Scientist: The target is a polyketide cyclase from Haloferacales, possibly just one domain of it. Where does the nanobody sit?

Target sequence: MVRGNVTLETDPGRIKALPDVAEQILRVYWWLRKTVFTHEKSENPYLVVEMTKGEAQEFFGGRHFEPGWEMSYSFRGEILNLRRVEWAHVPEYPDLPWWQVHIRGYRHDDPPGLELTAHFEAEPAEHPKEHLDHLGIDVPRGNAVMQRILDEAGIAYTTSPDWPDEPPVVPDETSWASDAEEDTDTGADTDPGGAEGVDVEVE

Starting nanobody: QLQLVESGGGLVQAGGSLRLSCTASGSSSAMGWFRQGPGKEREFVAVITEPLGVYYYVDSVKGRFTISRDNAKNTLYLQMNSLKSEDTAVYYCAADDLDDPDRAIYWGKGTRVTVSS

Predicted structure:
Amino acid sequence: MVRGNVTLETDPGRIKALPDVAEQILRVYWWLRKTVFTHEKSENPYLVVEMTKGEAQEFFGGRHFEPGWEMSYSFRGEILNLRRVEWAHVPEYPDLPWWQVHIRGYRHDDPPGLELTAHFEAEPAEHPKEHLDHLGIDVPRGNAVMQRILDEAGIAYTTSPDWPDEPPVVPDETSWASDAEEDTDTGADTDPGGAEGVDVEVE
Amino acid sequence: QLQLVESGGGLVQAGGSLRLSCTASGSSSAMGWFRQGPGKEREFVAVITEPLGVYYYVDSVKGRFTISRDNAKNTLYLQMNSLKSEDTAVYYCAADDLDDPDRAIYWGKGTRVTVSS
């Protein structure tokens, strides 16, 4: 980086005199935080859907995905962040019953739509230490779950060249059903932490 | 999804001036410029807000560059004066979308500026 210094100051020709100047200084701060202090986009395999951000939020919301917290936007250009808690048996981690599928989205221009990638990881409210340590993180499994959801709904997509030829077999959608989600709501909702899927995501 | 299109890049001699434009498909609370020179990482240049025009510049461009907006046209400008060879870069526009409640940042594809000695 040739020049890294950033200085906040006012231009004399644009003098502030109004009560909401402090709010606009905060907008500069938030804008800088989201533009300067994010990581370069990961090189994970992805798929492209011809959906707007709002359409994807509604579609995956109907499959129990919820919006991620504002700080969970960890990568430059990321415009969509969704997660769904899953109760799962992972043989390598028999003491960790709570996981999540985390979907990240980016603008795609040709055709217009979203570039989506997903990963499977320990659920941060139930398993905060394991989540931060990236224990058991699984990109192929997360992408396979996302792909199955799209396939079952008949949603067309194209895959990146590095999309696996033989994706993992994933449980059908009934194995994570709302019954498991209802059983965990009291635990999962009480520890949102802001650390969920933020800065500690594996590339 | 907010679309941003930069224009106004080109070849200019050192000491000269150039004005970049970025047209947005919708309204933003903050818009700004980044640049990426040959073999370098993308770096922040300037940002400006609406409606009051609170602005912020990186030290290396202060006094030479002026950021401004025309809200009626959803257009951001960067007036670049006293250009130096080290200002050679692809210049990118970045903005939030006021219609997007999670305040995600959208980026343009860039416009190339070359400053010859």

Colleague: It lies along a target helix carrying Q24, R27, W31, K34 and T35, and reaches a neighboring patch around K53, Y73 and I79. Structures and outcomes alike are computed, not measured, with each effect drawn from comparing predicted interfaces. Each step is judged against the parent, the best design so far.

Scientist: Binder A104 rests against target I79. What does A104D do?

Colleague: Computed binding goes down sharply, and the nanobody cannot be placed reliably. A likely reason is that aspartate must give up water to sit beside a hydrophobic isoleucine, which offers its charge nothing in return.

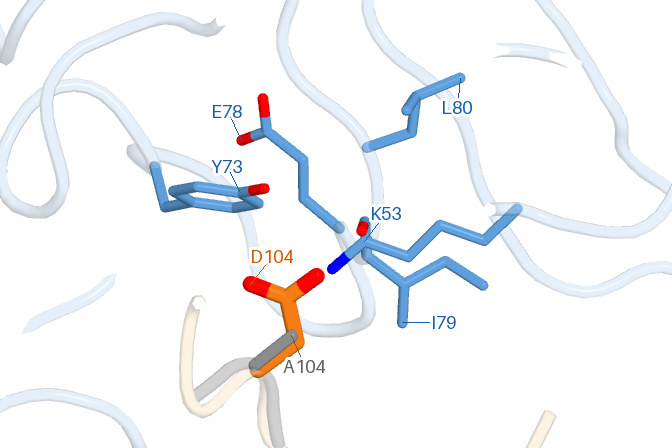
A104D is laid onto the parent's pose near target K53, Y73 and I79, with the old side chain gray, the new one orange and target residues blue. Dashes in these pictures mark polar contacts in a single prediction; the discussion ignores those that don't recur across predictions.

Scientist: Binder G32 grazes target W31, and binder G53 grazes target Q24. What about G32R+G53E?

Colleague: The pair is computed to be strongly unfavorable, leaving no dependable pose. Glycine fits tight spaces and allows unusual backbone angles, so either long, charged replacement could be responsible.

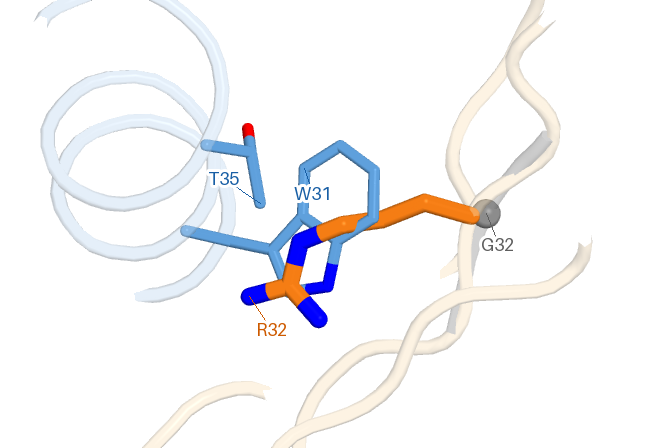
G32R is overlaid on the parent's pose beside target W31 and T35.

Scientist: Binder I105 sits against target W31, K34 and T35. How does I105L fare?

Colleague: Computed binding goes down a long way, and the new contacts are uncertain. Leucine is as large as isoleucine and similarly hydrophobic but branches farther from the backbone, which suggests that shape matters here.

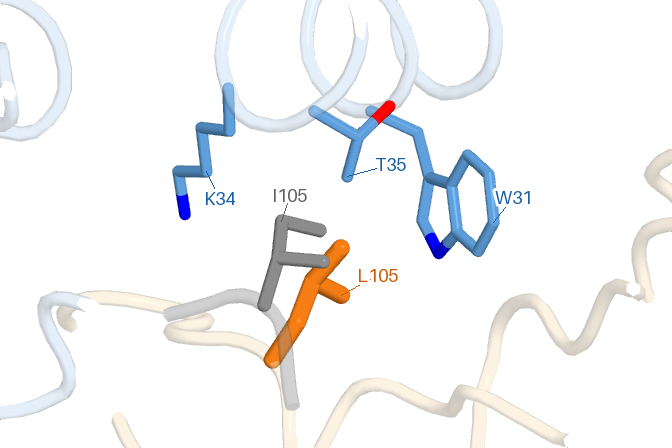
I105L is shown with target W31, K34 and T35.

Scientist: In I48P+Y106I, binder I48 has no consistent target contact, while binder Y106 leans on target I79. What happens?

Colleague: This is computed to be very unfavorable, with no trustworthy placement. Proline may disrupt a framework strand, and isoleucine may fail to replace the tyrosine ring, but this step cannot separate the two.

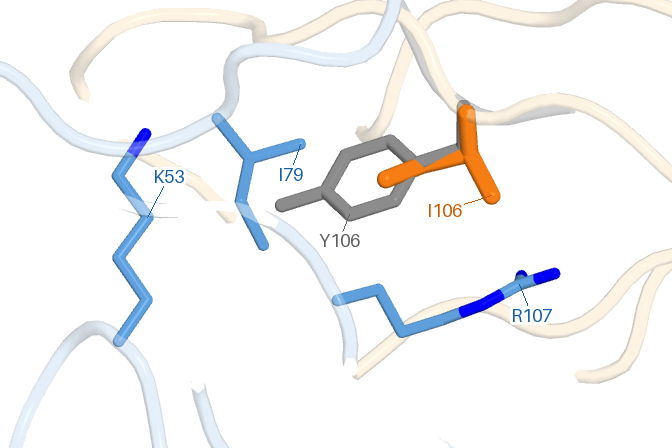
Y106I is laid onto the parent's pose near target K53, I79 and R107.

Scientist: Binder D100 touches target K53 and forms a salt bridge with it. And D100Q?

Colleague: Computed binding goes down, and the pose becomes uncertain. Glutamine can make hydrogen bonds but has no charge, so losing the attraction to lysine is the probable cost.

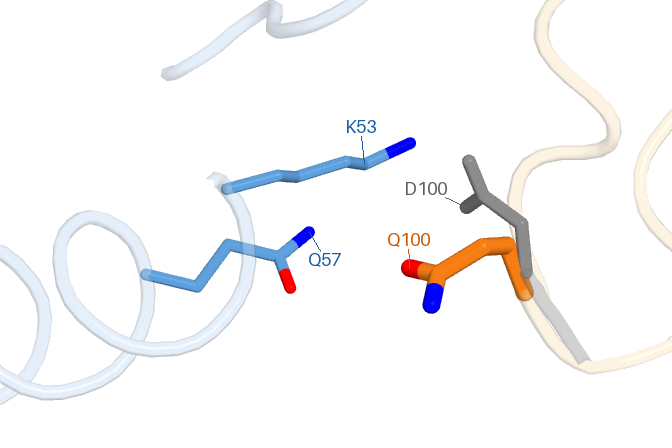
D100Q appears beside target K53 and Q57.

Scientist: Back at binder G32, with its light touch on target W31, what does G32W do alone?

Colleague: It is computed to be highly unfavorable, and no reliable complex emerges. The glycine probably leaves room for the target's tryptophan, an explanation that also fits the variant with arginine here.

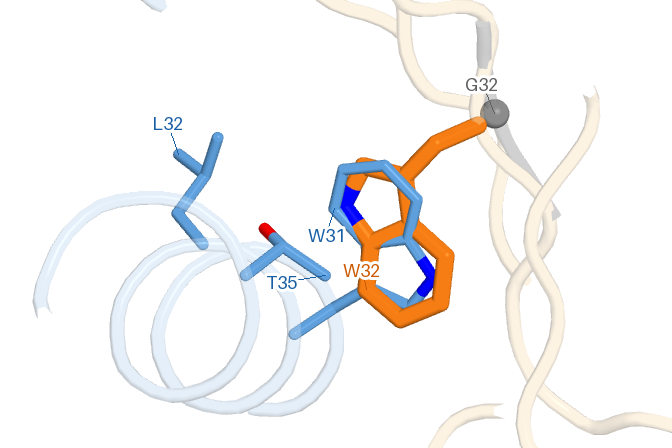
G32W is superimposed on the parent's pose with target W31, L32 and T35.

Scientist: Binder R103 makes a backbone hydrogen bond to target K34. What follows from R103D?

Colleague: The substitution is computed to be unfavorable, without a settled pose. Aspartate could in principle keep a backbone bond, so the trouble may be its negative charge near target E70.

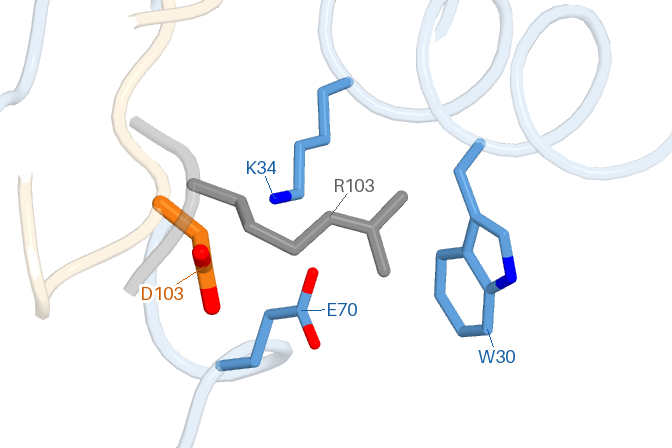
R103D is laid onto the parent's pose near target W30, K34 and E70.

Scientist: Binder A30 contacts target W31 and makes a backbone hydrogen bond to it. What about A30V?

Colleague: Computed binding goes up, and this variant replaces the starting design as the parent. Valine keeps both interactions and also reaches target R27. Its extra nonpolar surface plausibly fits the helix better, even though binder T49, E50 and V54 give up some contact with target Q24, R27 and I25, respectively.

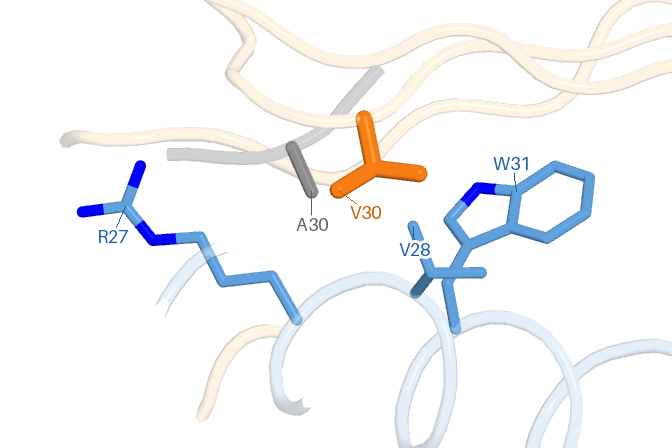
A30V is shown against target R27, V28 and W31.

Scientist: Binder Y56 has no regular partner on the target. How does Y56V compare?

Colleague: Computed binding is essentially unchanged, so the parent stays. Valine only brushes target V28, suggesting that neither side chain contributes much.

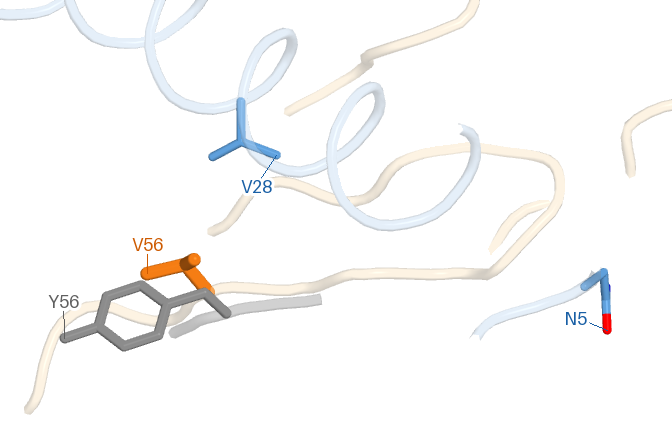
Y56V appears with target N5 and V28.

Scientist: Binder Y106 still lies against target I79. What does Y106L do?

Colleague: It is computed to be unfavorable. Leucine hardly reaches I79, and binder Q1 loses contact with target K53 and I79. The broad ring seems to support this corner better than a branched chain, consistent with the earlier pair containing Y106I.

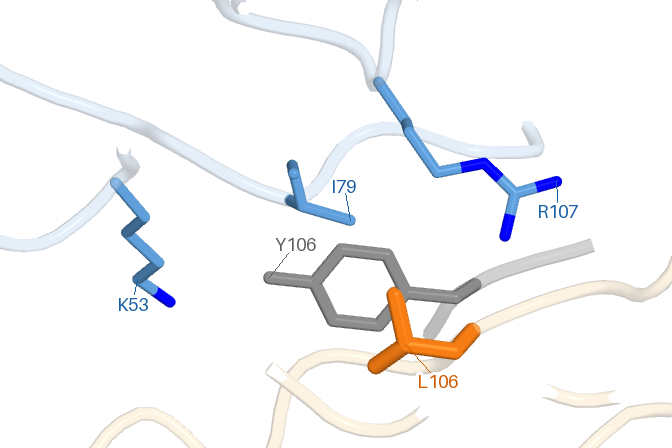
Y106L is shown near target K53, I79 and R107.

Scientist: In this parent, binder S29 skims target R27, and binder A104 nestles against target Y73 and I79. What about S29Q+A104V?

Colleague: Computed binding goes down steeply, and the placement is unreliable. Crowding at binder position 104 would explain both this and A104D, although S29Q may share the blame.

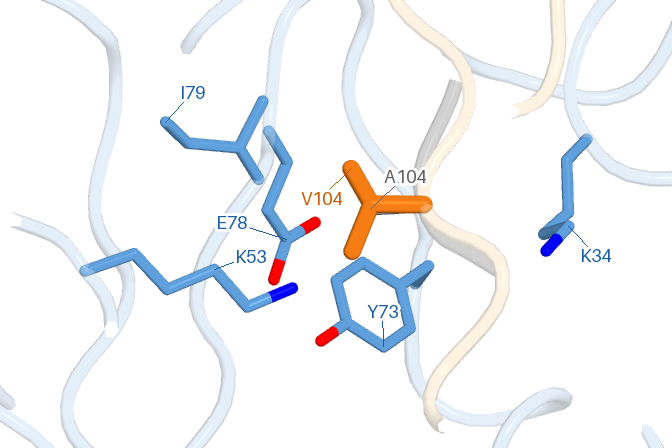
A104V is overlaid on the parent's pose among target K34, K53, Y73 and I79.

Scientist: Binder P51 makes only faint contact with target Q24. And P51V?

Colleague: That is computed to be about neutral and is not carried forward. Valine settles against Q24, and binder F44 gains contact with target V36, but the added contacts bring no clear benefit.

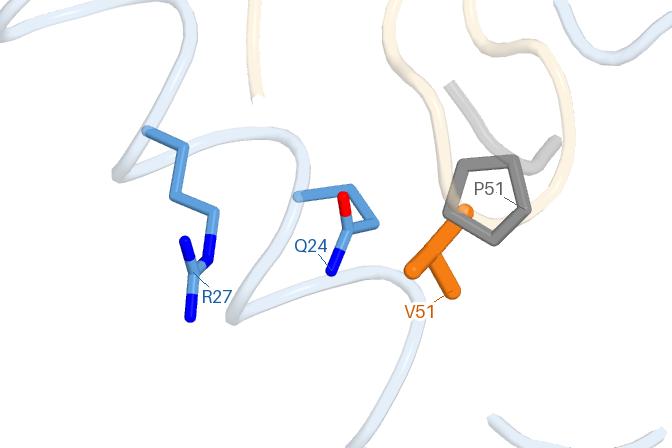
P51V appears beside target Q24 and R27.

Scientist: Binder D100 pairs with target K53, while binder R103 has its backbone bond to target K34 and touches target E70. What does D100S+R103P give?

Colleague: Together they are computed to be strongly unfavorable, with no credible pose. Serine removes the charge, as D100Q does, and proline restricts the backbone and lacks an amide hydrogen. Either could unsettle this loop.

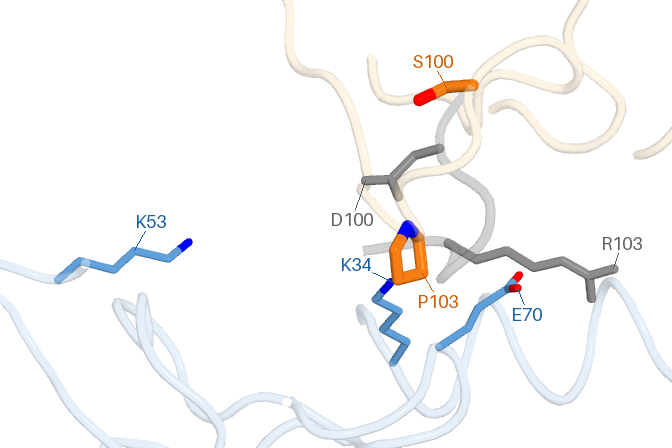
D100S+R103P is shown with target K53, K34 and E70.

Scientist: Binder Y55 makes no lasting target contact. Binder D102 has a salt bridge to target K53 and a backbone bond to target K34, and both touches and hydrogen-bonds to target Y73. What about Y55N+D102R?

Colleague: Computed binding goes down. Binder N55 likewise finds no partner. The arginine keeps the backbone bond, still touches Y73 and reaches target G68 and E70, but the salt bridge and the hydrogen bond to Y73 disappear. Those losses probably outweigh the gains, though Y55N is not tested alone.

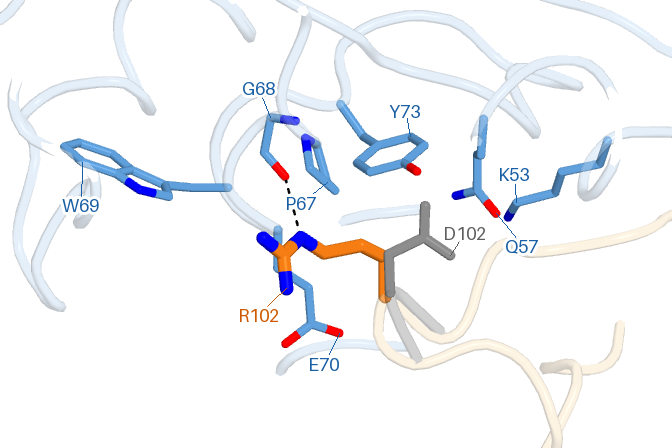
D102R is shown among target K53, G68, E70 and Y73.

Scientist: Binder L52 lies across target D20, V21 and Q24. How does L52K fare?

Colleague: Computed binding holds roughly level, and the parent keeps leucine. Lysine has no stable contact, while binder T49 and V54 gain interactions with target Q24, which may compensate.

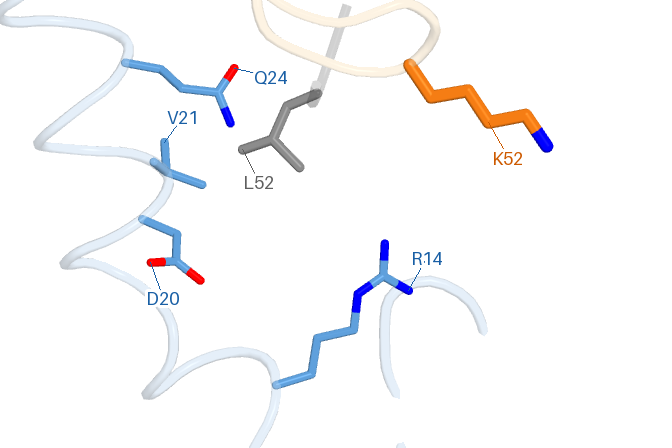
L52K appears near target D20, V21 and Q24.

Scientist: Binder R103 has that backbone bond to target K34 and rests on target E70. What does R103H do?

Colleague: It is computed to be favorable and joins A30V in the parent. Histidine keeps those contacts, hydrogen-bonds to E70 and fits against target L26, R27 and W30. Binder S29 also gains a hydrogen bond to target Q24. A compact polar ring may suit this partly aromatic spot, without the negative charge aspartate brings.

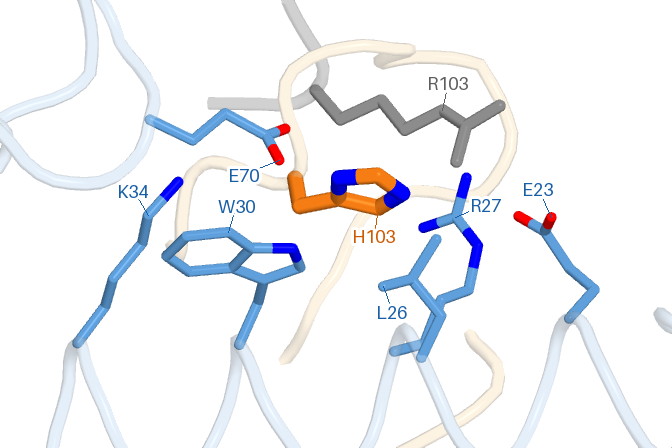
R103H is shown with target L26, R27, W30, K34 and E70.

Scientist: Binder P51 now contacts target P19 and Q24, and binder P101 just grazes target E70. What about P51A+P101E?

Colleague: Computed binding goes up, so both enter the parent. Alanine touches Q24 and adds a backbone hydrogen bond to it, while glutamate still only grazes E70. Binder S29 and V30 lose their hydrogen bonds to target Q24 and W31. Removing the prolines may let the loops settle better, but neither substitution can take the credit alone.

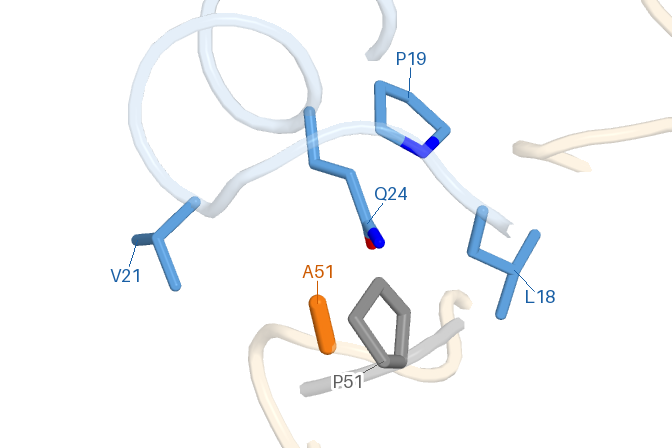
P51A appears beside target L18, P19, V21 and Q24.

Scientist: Binder E101 has that marginal contact with target E70, and binder D102 still engages target K34, K53 and Y73. What does E101K+D102Q do?

Colleague: Computed binding goes down by a large margin. Lysine scarcely meets E70, and glutamine retains the K34 and Y73 interactions but loses the salt bridge to K53. That loss, shared with D102R, is a likely cause, though the charge reversal at binder position 101 may contribute.

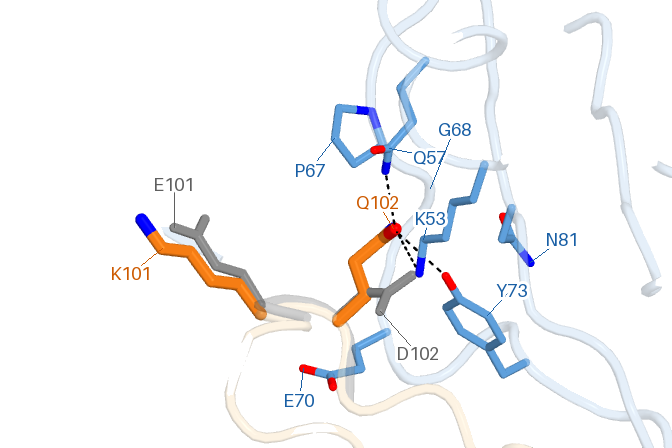
E101K+D102Q is shown near target K53, E70 and Y73.

Scientist: Which design ranks highest overall?

Colleague: The one carrying A30V+P51A+P101E+R103H. Its computed binding is far better than the starting design's, and its interface is predicted with confidence.

Its sequence is: QLQLVESGGGLVQAGGSLRLSCTASGSSSVMGWFRQGPGKEREFVAVITEALGVYYYVDSVKGRFTISRDNAKNTLYLQMNSLKSEDTAVYYCAADDLDDEDHAIYWGKGTRVTVSS

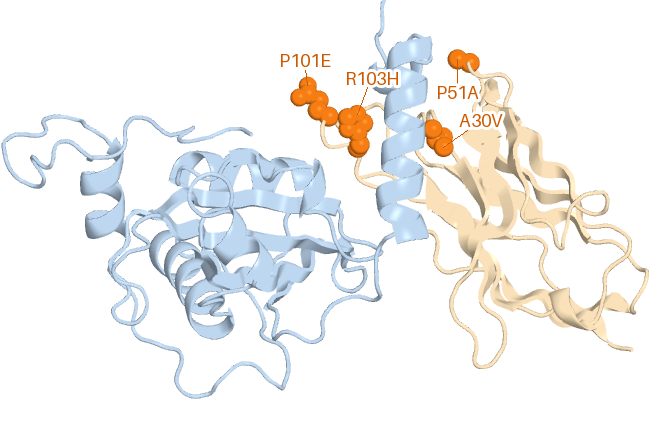
The whole final complex has the target in pale blue and the binder in pale orange, with side chains that differ from the start as orange spheres.

Scientist: So what does this target want from a binder?

Colleague: The predictions favor a close nonpolar fit around target W31, supplied by binder V30, F34, F44, V47, A94 and I105. Of these, only positions 30 and 105 are varied, with valine preferred to alanine and isoleucine to leucine. Glycine is favored at binder position 32. Beside target I79, the preference is for a small binder A104 and an aromatic Y106.

They also favor acidic side chains at binder positions 100 and 102, paired with target K53, and histidine at 103 against target W30 and E70. Binder A51 and E101 are favored as a pair, while positions 52 and 56 tolerate the substitutions tried.

In the binder, they argue against bulk at 32, negative charge at 103 or 104, leucine at 105 or 106, and removing either aspartate that faces target K53.